Researcher: A tryptophan flanked by arginine and lysine marks this helical site on the anaerobic benzoate catabolism transcriptional regulator from Haemophilus. The binder is an antibody Fv.

Target: MNNVKQSAHKQRYIFAKNMRKVRRWKDISQETLALTAGVSRTYIGEVERGERAVSIDIMGKIADTLEIELFELLKEEFDKNFL

Starting design: VH: QVQLQQSGAELVKPGASVKLSCKASGYTITTNYVYWVKQRPGQGLEWIGEINTIDGKTNFNEKFKSKATLTVDKSSSTAYMQLSSLTSEDSAVYYCTRMGKKGYWGQGTLVTVSA VL: DIQMTQSPASLSVSVGETVTITCRASENIDDDLAWYQQKQGKSPQLLVYAANVLADGVPSRFSGSGSGTQYSLKINSLQSEDFGSYYCQHYDTTPRTFGGGTKLEIK

Here is the predicted structure of the unmutated complex.
Amino acid sequence: MNNVKQSAHKQRYIFAKNMRKVRRWKDISQETLALTAGVSRTYIGEVERGERAVSIDIMGKIADTLEIELFELLKEEFDKNFL
Amino acid sequence: QVQLQQSGAELVKPGASVKLSCKASGYTITTNYVYWVKQRPGQGLEWIGEINTIDGKTNFNEKFKSKATLTVDKSSSTAYMQLSSLTSEDSAVYYCTRMGKKGYWGQGTLVTVSA
Amino acid sequence: DIQMTQSPASLSVSVGETVTITCRASENIDDDLAWYQQKQGKSPQLLVYAANVLADGVPSRFSGSGSGTQYSLKINSLQSEDFGSYYCQHYDTTPRTFGGGTKLEIK
């Protein structure tokens, strides 16, 4: 391991932003997303605000619920050509 | 390949009810709302309401809350809208739509209310 | 309820021109805004969501912009297939109201 702990990486905020765009467009509530991802609504809210170091397993469940590949949610330029 | 197939045109009398259907085909339809939209001839689009396909919860435009009833049958992947106490003001094309990679719309169902 | 005021109501333009259609929301909608195109006799089709994200298959001559309460759809270098009606819709809260529409006609 190169570090004792990871600081907040830019990808945390990219994931949070892209996740919200897709969630809102598909009209999926934070509560519904939390239920299907197996976490609390508060956890989802924190993830969307960039306040939580989300695990890759939870990111995967979020992506599955949103019906999008996880790598798409991690793109810095989540734009017109990726949906 | 999500597709929304709506039921056929309806010719009905004032005061009757009609039940419109919207059948989805594709792989992952249980995680999204189904929206219903009204369009009178030559007019704009009106949002009627939505139903959550997971838990059946609904939200309505207040204008339509007493007019429309929304249900979903998860086993057949079909959403329904019942319109009650029909008047000439209910004559319109009714669309179902779902969110997705392209935004998916049914072909529309024409309802004509005529004495 | 959030009201969507769309302008202009109609517009006559020629192929090759650039068009801007606007929507104003009565309150902040946090970029939860979509644009639709409807050709006569057809279902609406999604052009833009999240204020500025083009839907799959939409030509790059279409673009969305704006934030807060003011949003725009721009169509560069109009093509003959672009004529029809355009609608904005917010999806921030329920009801998810549409704008009144803009009819884009050939001059």
């Amino acid at each position: 391991m190169n570090n004792v702990k990871q600081s907040a990486h830019k990808q945390r905020y990219i994931f949070a932003k892209n996740m919200r765009k897709v969630r809102r467009w598909k009209d999926i509530s934070q509560e519904t997303l939390a239920l299907t991802a197996g976490v609390s609504r508060t956890y989802i809210g924190e993830v969307e605000r960039g306040e939580r170091a989300v695990s890759i397993d939870i990111m995967g469940k979020i992506a599955d619920t949103l019906e999008i590949e996880l790598f798409e949610l991690l793109k810095e330029e989540f734009d017109k050509n990726f949906l | 390949q999500v597709q929304l197939q709506q039921s056929g045109a309806e010719l009905v009398k004032p005061g009757a009810s009609v039940k419109l259907s919207c059948k989805a085909s594709g792989y992952t339809i249980t995680t999204n709302y189904v929206y219903w939209v009204k369009q009178r001839p030559g007019q704009g689009l009106e949002w009627i309401g939505e139903i959550n396909t997971i838990d059946g919860k609904t939200n309505f435009n207040e204008k339509f809350k007493s007019k429309a009833t929304l249900t979903v049958d998860k086993s057949s992947s079909t959403a329904y809208m019942q319109l009650s106490s029909l008047t000439s003001e209910d004559s319109a094309v009714y669309y179902c739509t779902r969110m997705g990679k392209k935004g998916y719309w049914g072909q529309g169902t024409l309802v004509t209310v005529s004495a | 309820d959030i009201q969507m005021t769309q302008s202009p109501a109609s517009l006559s333009v020629s192929v090759g021109e650039t068009v801007t259609i606007t929507c104003r929301a009565s309150e902040n909608i946090d970029d939860d805004l979509a644009w639709y195109q409807q050709k006569q006799g057809k279902s609406p089709q999604l052009l833009v969501y999240a204020a500025n994200v083009l839907a799959d298959g939409v030509p790059s001559r279409f673009s969305g912009s704006g934030s807060g309460t003011q949003y725009s759809l721009k169509i560069n270098s109009l093509q003959s297939e672009d004529f029809g009606s355009y609608y904005c819709q917010h999806y921030d809260t329920t009801p998810r109201t549409f704008g009144g529409g803009t009819k884009l006609e050939i001059k």

Modeller: That tryptophan is W25. Numbering is sequential along each chain; antibody residues are marked heavy or light, and the rest are the target's. Every structure and outcome here is computed, not measured. Each design is built on and compared with the incumbent, the best so far.

Researcher: Light N52, in CDR-L2, grazes K21 and K80. Does light N52F hurt binding?

Modeller: Yes, predicted binding falls. No reliable pose emerges, so the cause is unclear, though a phenyl ring may suit these lysines less than an amide.

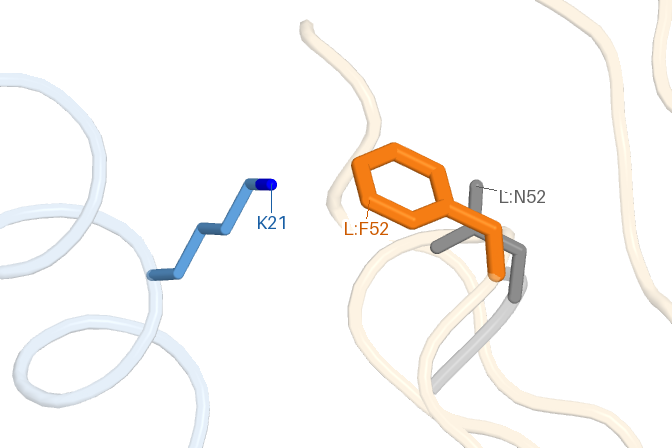
Light N52F beside K21, with old side chains gray, new ones orange and target residues blue. Throughout, dashed lines are the polar contacts of just the one model drawn; the text follows the consensus of the predictions, so the two can differ.

Researcher: Light D30 brushes R20, and light D92's backbone hydrogen-bonds to R24. Does light D30N+D92Y make a stronger partner?

Modeller: Yes, a stronger predicted partner, and the new incumbent. Both contacts persist, and light V53 now packs against F78. That may help, but neither mutation can be credited separately.

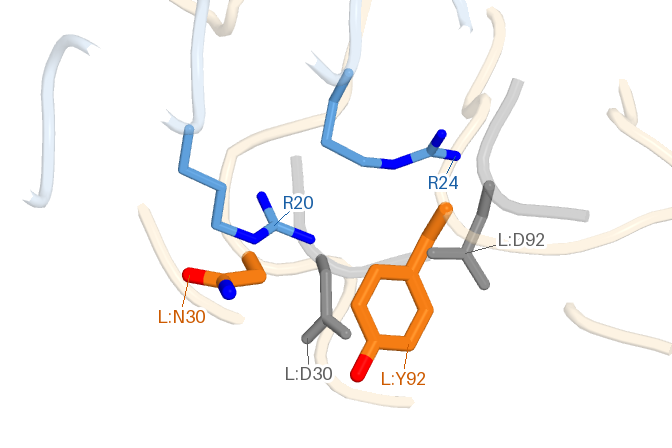
Light D30N+D92Y with R20 and R24.

Researcher: Light D56 has no steady contact; light Y91, in CDR-L3, lies against R24 and W25, its backbone bonding to R24. Does light D56Q+Y91D bind better?

Modeller: No, it is predicted to bind far worse, without a dependable pose. Losing the aromatic ring is the likelier cause, though both positions change.

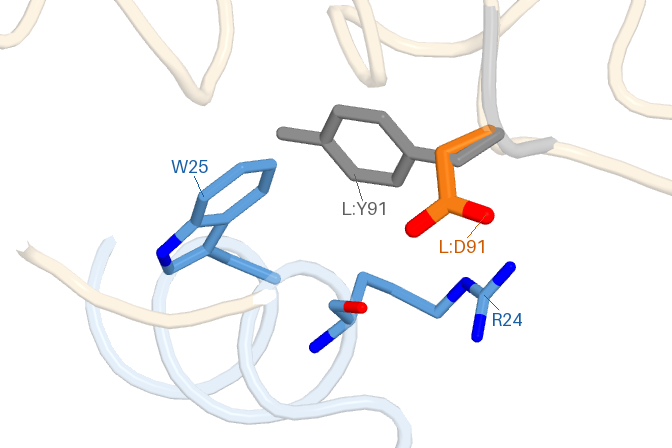
Light Y91D with R24 and W25, laid onto the earlier pose.

Researcher: Heavy T31, in CDR-H1, just reaches K26. True or false: heavy T31I binds less tightly.

Modeller: False; predicted binding is roughly equal, so the incumbent stays. The isoleucine finds no lasting contact, suggesting a peripheral position.

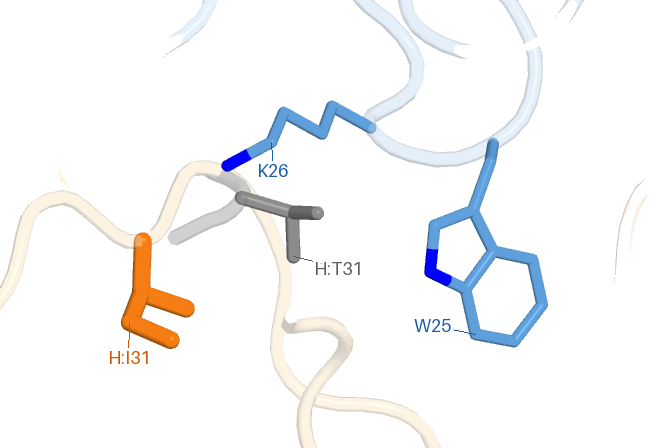
Heavy T31I near W25 and K26.

Researcher: Light D32, in CDR-L1, forms salt bridges with R20 and R24 and packs against R24. Is light D32S better, worse or a tie?

Modeller: Far worse in the prediction, with no credible pose. Serine is short and neutral, so it presumably cannot hold the two arginines.

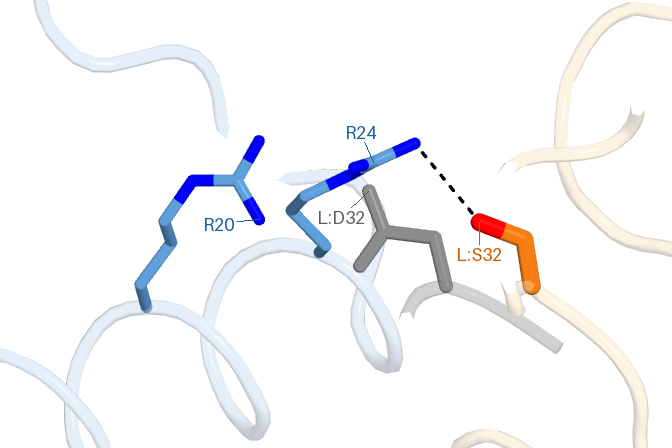
Light D32S with R20 and R24.

Researcher: Heavy M99, in CDR-H3, rests on W25. Does heavy M99G hurt?

Modeller: No, predicted binding is essentially unchanged. The pose shifts and glycine hardly reaches W25, so methionine's packing seems dispensable.

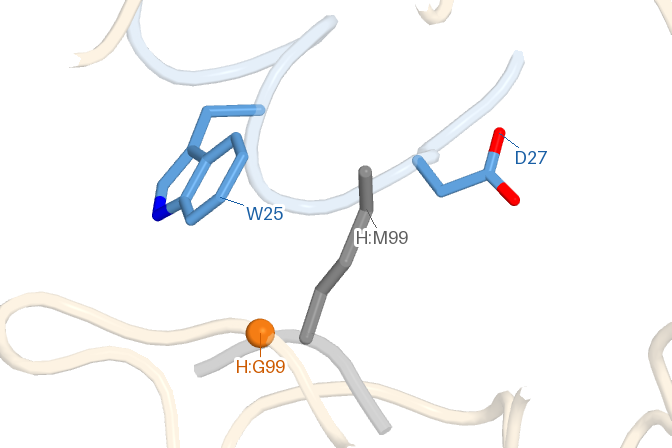
Heavy M99G near W25 and D27.

Researcher: Does heavy M99L, replacing that same methionine on W25, make a stronger partner?

Modeller: No, an equivalent one in the model. Leucine also packs against W25, apparently without advantage. Methionine stays.

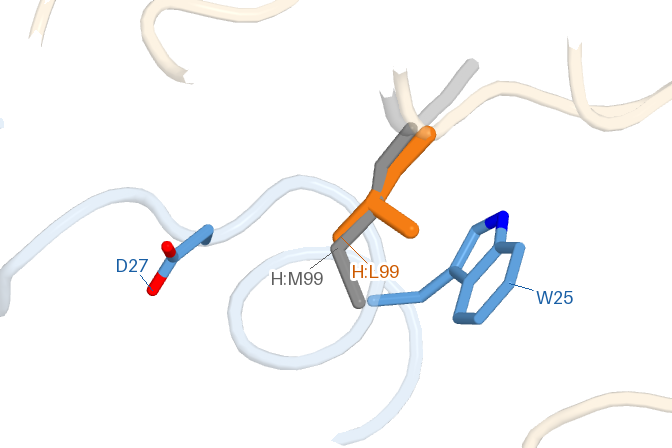
Heavy M99L near W25 and D27.

Researcher: Light D32 bridges the arginines, while light L54, in CDR-L2, has no stable contact. Does light D32Q+L54P bind better?

Modeller: No, predicted binding is much worse, and the pose is uncertain. Glutamine lacks the charge and proline may distort the loop; either could be responsible.

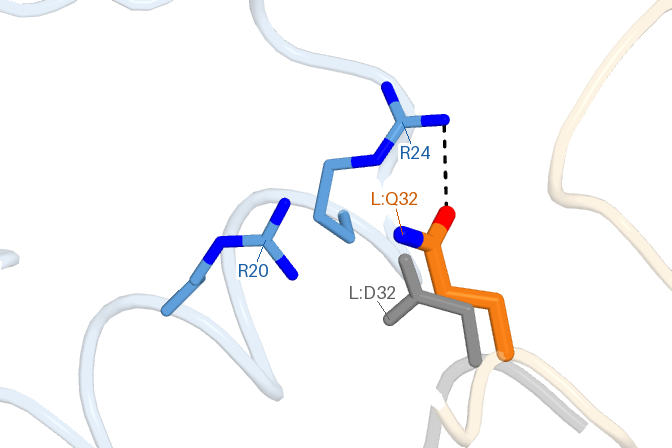
Light D32Q with R20 and R24.

Researcher: Heavy Y33 packs against D27, and light V53 against F78. True or false: heavy Y33D+light V53N binds less tightly.

Modeller: True, as predicted. Heavy D33 puts a negative charge beside D27, while light N53 only skims K21, F78 and K80. Repulsion and lost hydrophobic packing are both plausible causes.

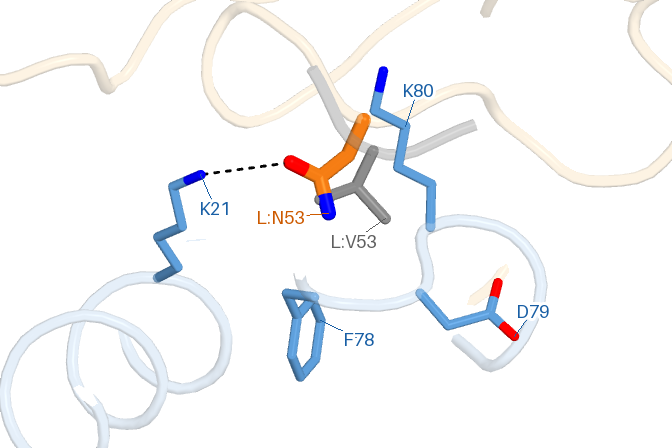
Light V53N near K21, F78, D79 and K80.

Researcher: Heavy K101, in CDR-H3, makes no steady contact. How would you tag heavy K101Y: better, worse or tie?

Modeller: Far better by prediction; it becomes the incumbent. The tyrosine hydrogen-bonds to E67 and, through its backbone, to W25. Heavy G100 gains a backbone-to-backbone bond with W25, although heavy Y33 leaves D27. Removing a positive charge near this basic site may help the loop settle.

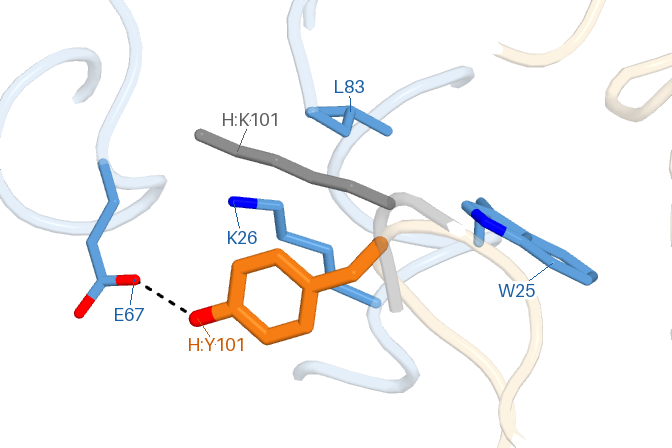
Heavy K101Y with W25, K26, E67 and L83.

Researcher: Light Y91 still packs against R24 and W25 and bonds to R24. Does light Y91D alone hurt?

Modeller: Yes, it badly hurts predicted binding, leaving no trustworthy pose. This mutation suffices for a large loss, suggesting that a charge complementary to R24 cannot replace the ring.

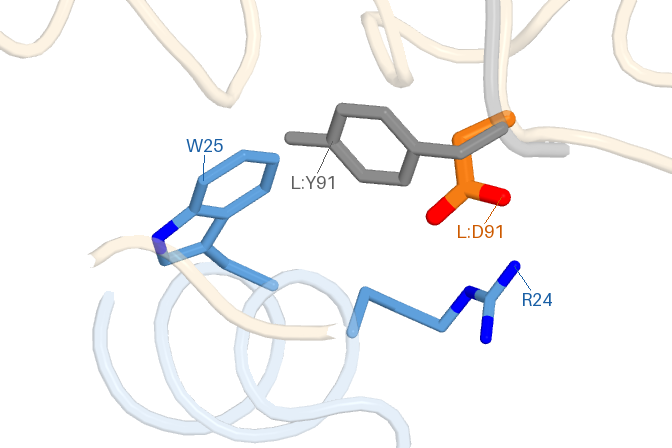
Light Y91D with R24 and W25, superposed on the earlier pose.

Researcher: Heavy M99 now contacts both W25 and D27. Does heavy M99Q make a stronger partner?

Modeller: Yes, a stronger predicted partner, which takes over as incumbent. Glutamine keeps the W25 packing and hydrogen-bonds to the backbone of R24 and W25. Those bonds probably explain the gain, since methionine, leucine and glycine have no side chain to make them.

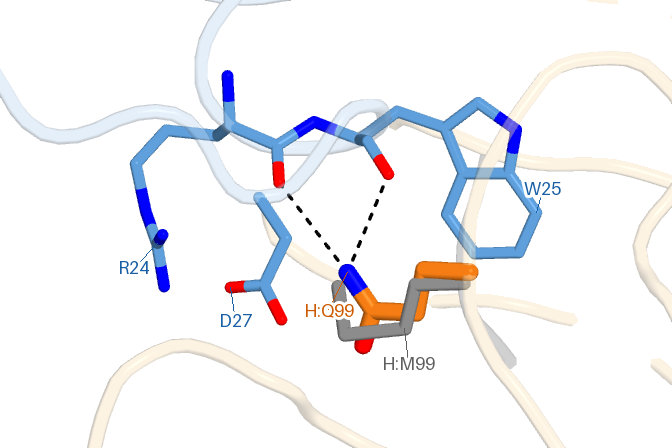
Heavy M99Q with R24, W25 and D27.

Researcher: Light D32 still pairs with R20 and R24. Does light D32E bind better?

Modeller: No, it is expected to bind far worse. Both salt bridges survive, but the pose shifts. Heavy Q99 loses its bond to R24, and heavy G100 and Y101 their backbone bonds to W25. Heavy Y33 and light A34 gain packing, while heavy E50 approaches the like-charged D27. One extra methylene seems enough to displace the heavy chain.

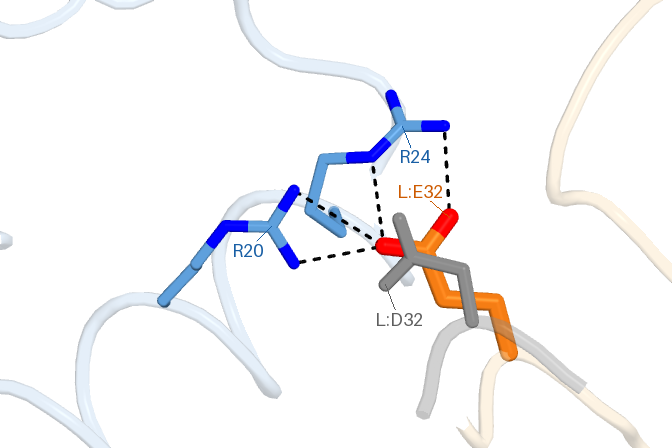
Light D32E with R20 and R24.

Researcher: True or false: light D32Y, replacing the same arginine-bound aspartate, binds less tightly.

Modeller: True, far less tightly in the prediction. The antibody adopts a different pose, with the tyrosine bonding to D79 and packing against K80. The original arrangement appears to need both aspartate's charge and its size.

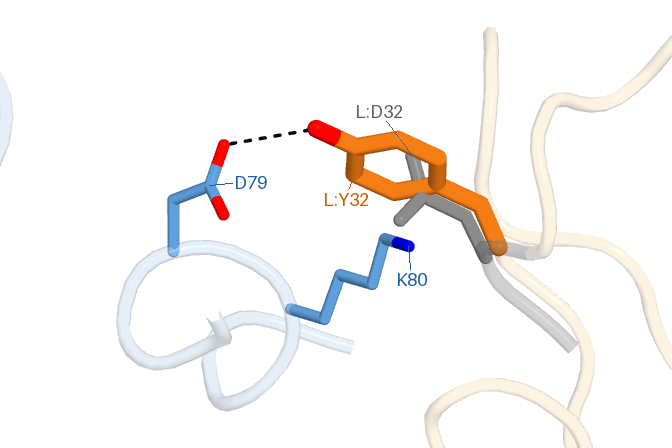
Light D32Y with D79 and K80, the old binder laid onto the new pose.

Researcher: Light Y91 holds R24 and W25, while light Y92 now only grazes R20 and R24. Is light Y91K+Y92K better, worse or a tie?

Modeller: Predicted far worse, with no convincing pose. Losing light Y91's ring could be enough, and two lysines facing arginines probably add repulsion.

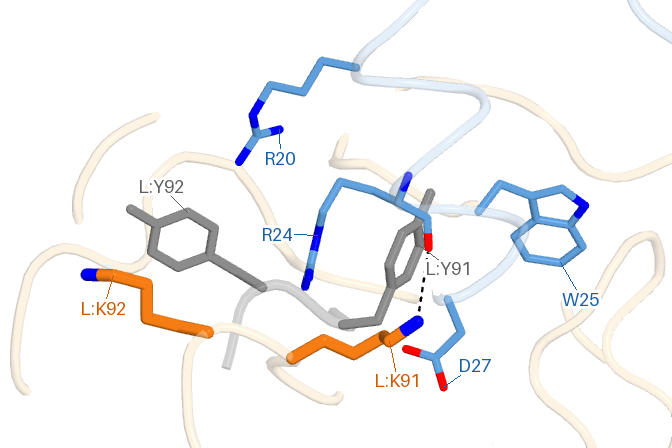
Light Y91K+Y92K with R20, R24, W25 and D27.

Researcher: Light N52 now hydrogen-bonds to K21, and light V53 sits against F78. Does light N52Y+V53F hurt?

Modeller: Yes, predicted binding drops sharply. The pose shifts, and although heavy Y35 gains a bond to D27, light Y52 merely brushes K21 and E77, and light F53 brushes K21. Both original interactions are lost, perhaps because the rings are too bulky.

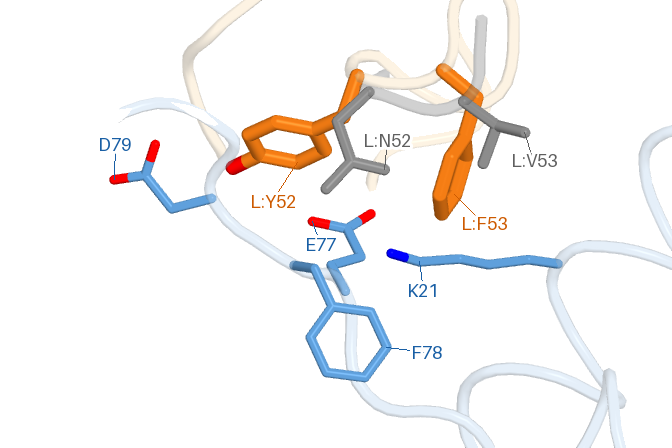
Light N52Y+V53F with K21, E77, F78 and D79.

Researcher: Light D56, in CDR-L2, now skims K80. Does light D56A make a stronger partner?

Modeller: No, an equivalent one by prediction, so the incumbent stands. Alanine only grazes N81, suggesting this edge contributes little.

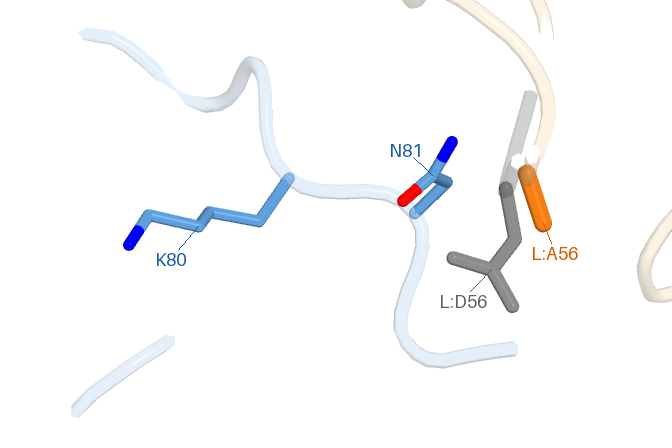
Light D56A near K80 and N81.

Researcher: Which design is best overall?

Modeller: The one carrying light D30N+D92Y and heavy M99Q+K101Y. It is predicted to bind far better than the start, with moderate confidence in its interface.

Final design: VH: QVQLQQSGAELVKPGASVKLSCKASGYTITTNYVYWVKQRPGQGLEWIGEINTIDGKTNFNEKFKSKATLTVDKSSSTAYMQLSSLTSEDSAVYYCTRQGYKGYWGQGTLVTVSA VL: DIQMTQSPASLSVSVGETVTITCRASENINDDLAWYQQKQGKSPQLLVYAANVLADGVPSRFSGSGSGTQYSLKINSLQSEDFGSYYCQHYYTTPRTFGGGTKLEIK

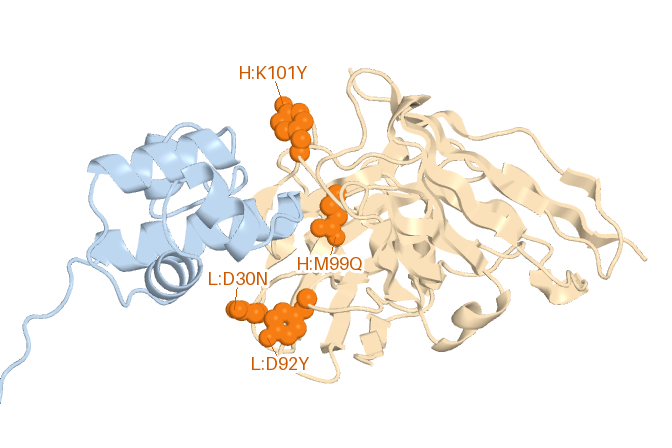
The final complex, target pale blue and binder pale orange, with changed side chains as orange spheres.

Researcher: What does this target want from a binder?

Modeller: The predictions favor surrounding W25 with packing from light L46, Y49 and Y91, and hydrogen bonds from CDR-H3: glutamine at heavy 99, the backbone of heavy G100, and tyrosine rather than lysine at heavy 101. R20 and R24 favor aspartate specifically at light 32, with the ring of light Y91 against R24. At the edges, the modelled interface pairs light N52 with K21, light V53 with F78 and light R96 with D27.

The predictions argue against replacing light D32, even with glutamate, against charges at light 91, and against an aromatic at light 52. Less certainly, since they come from paired mutations, they discourage an acid beside D27 and a bulky or polar residue at light 53.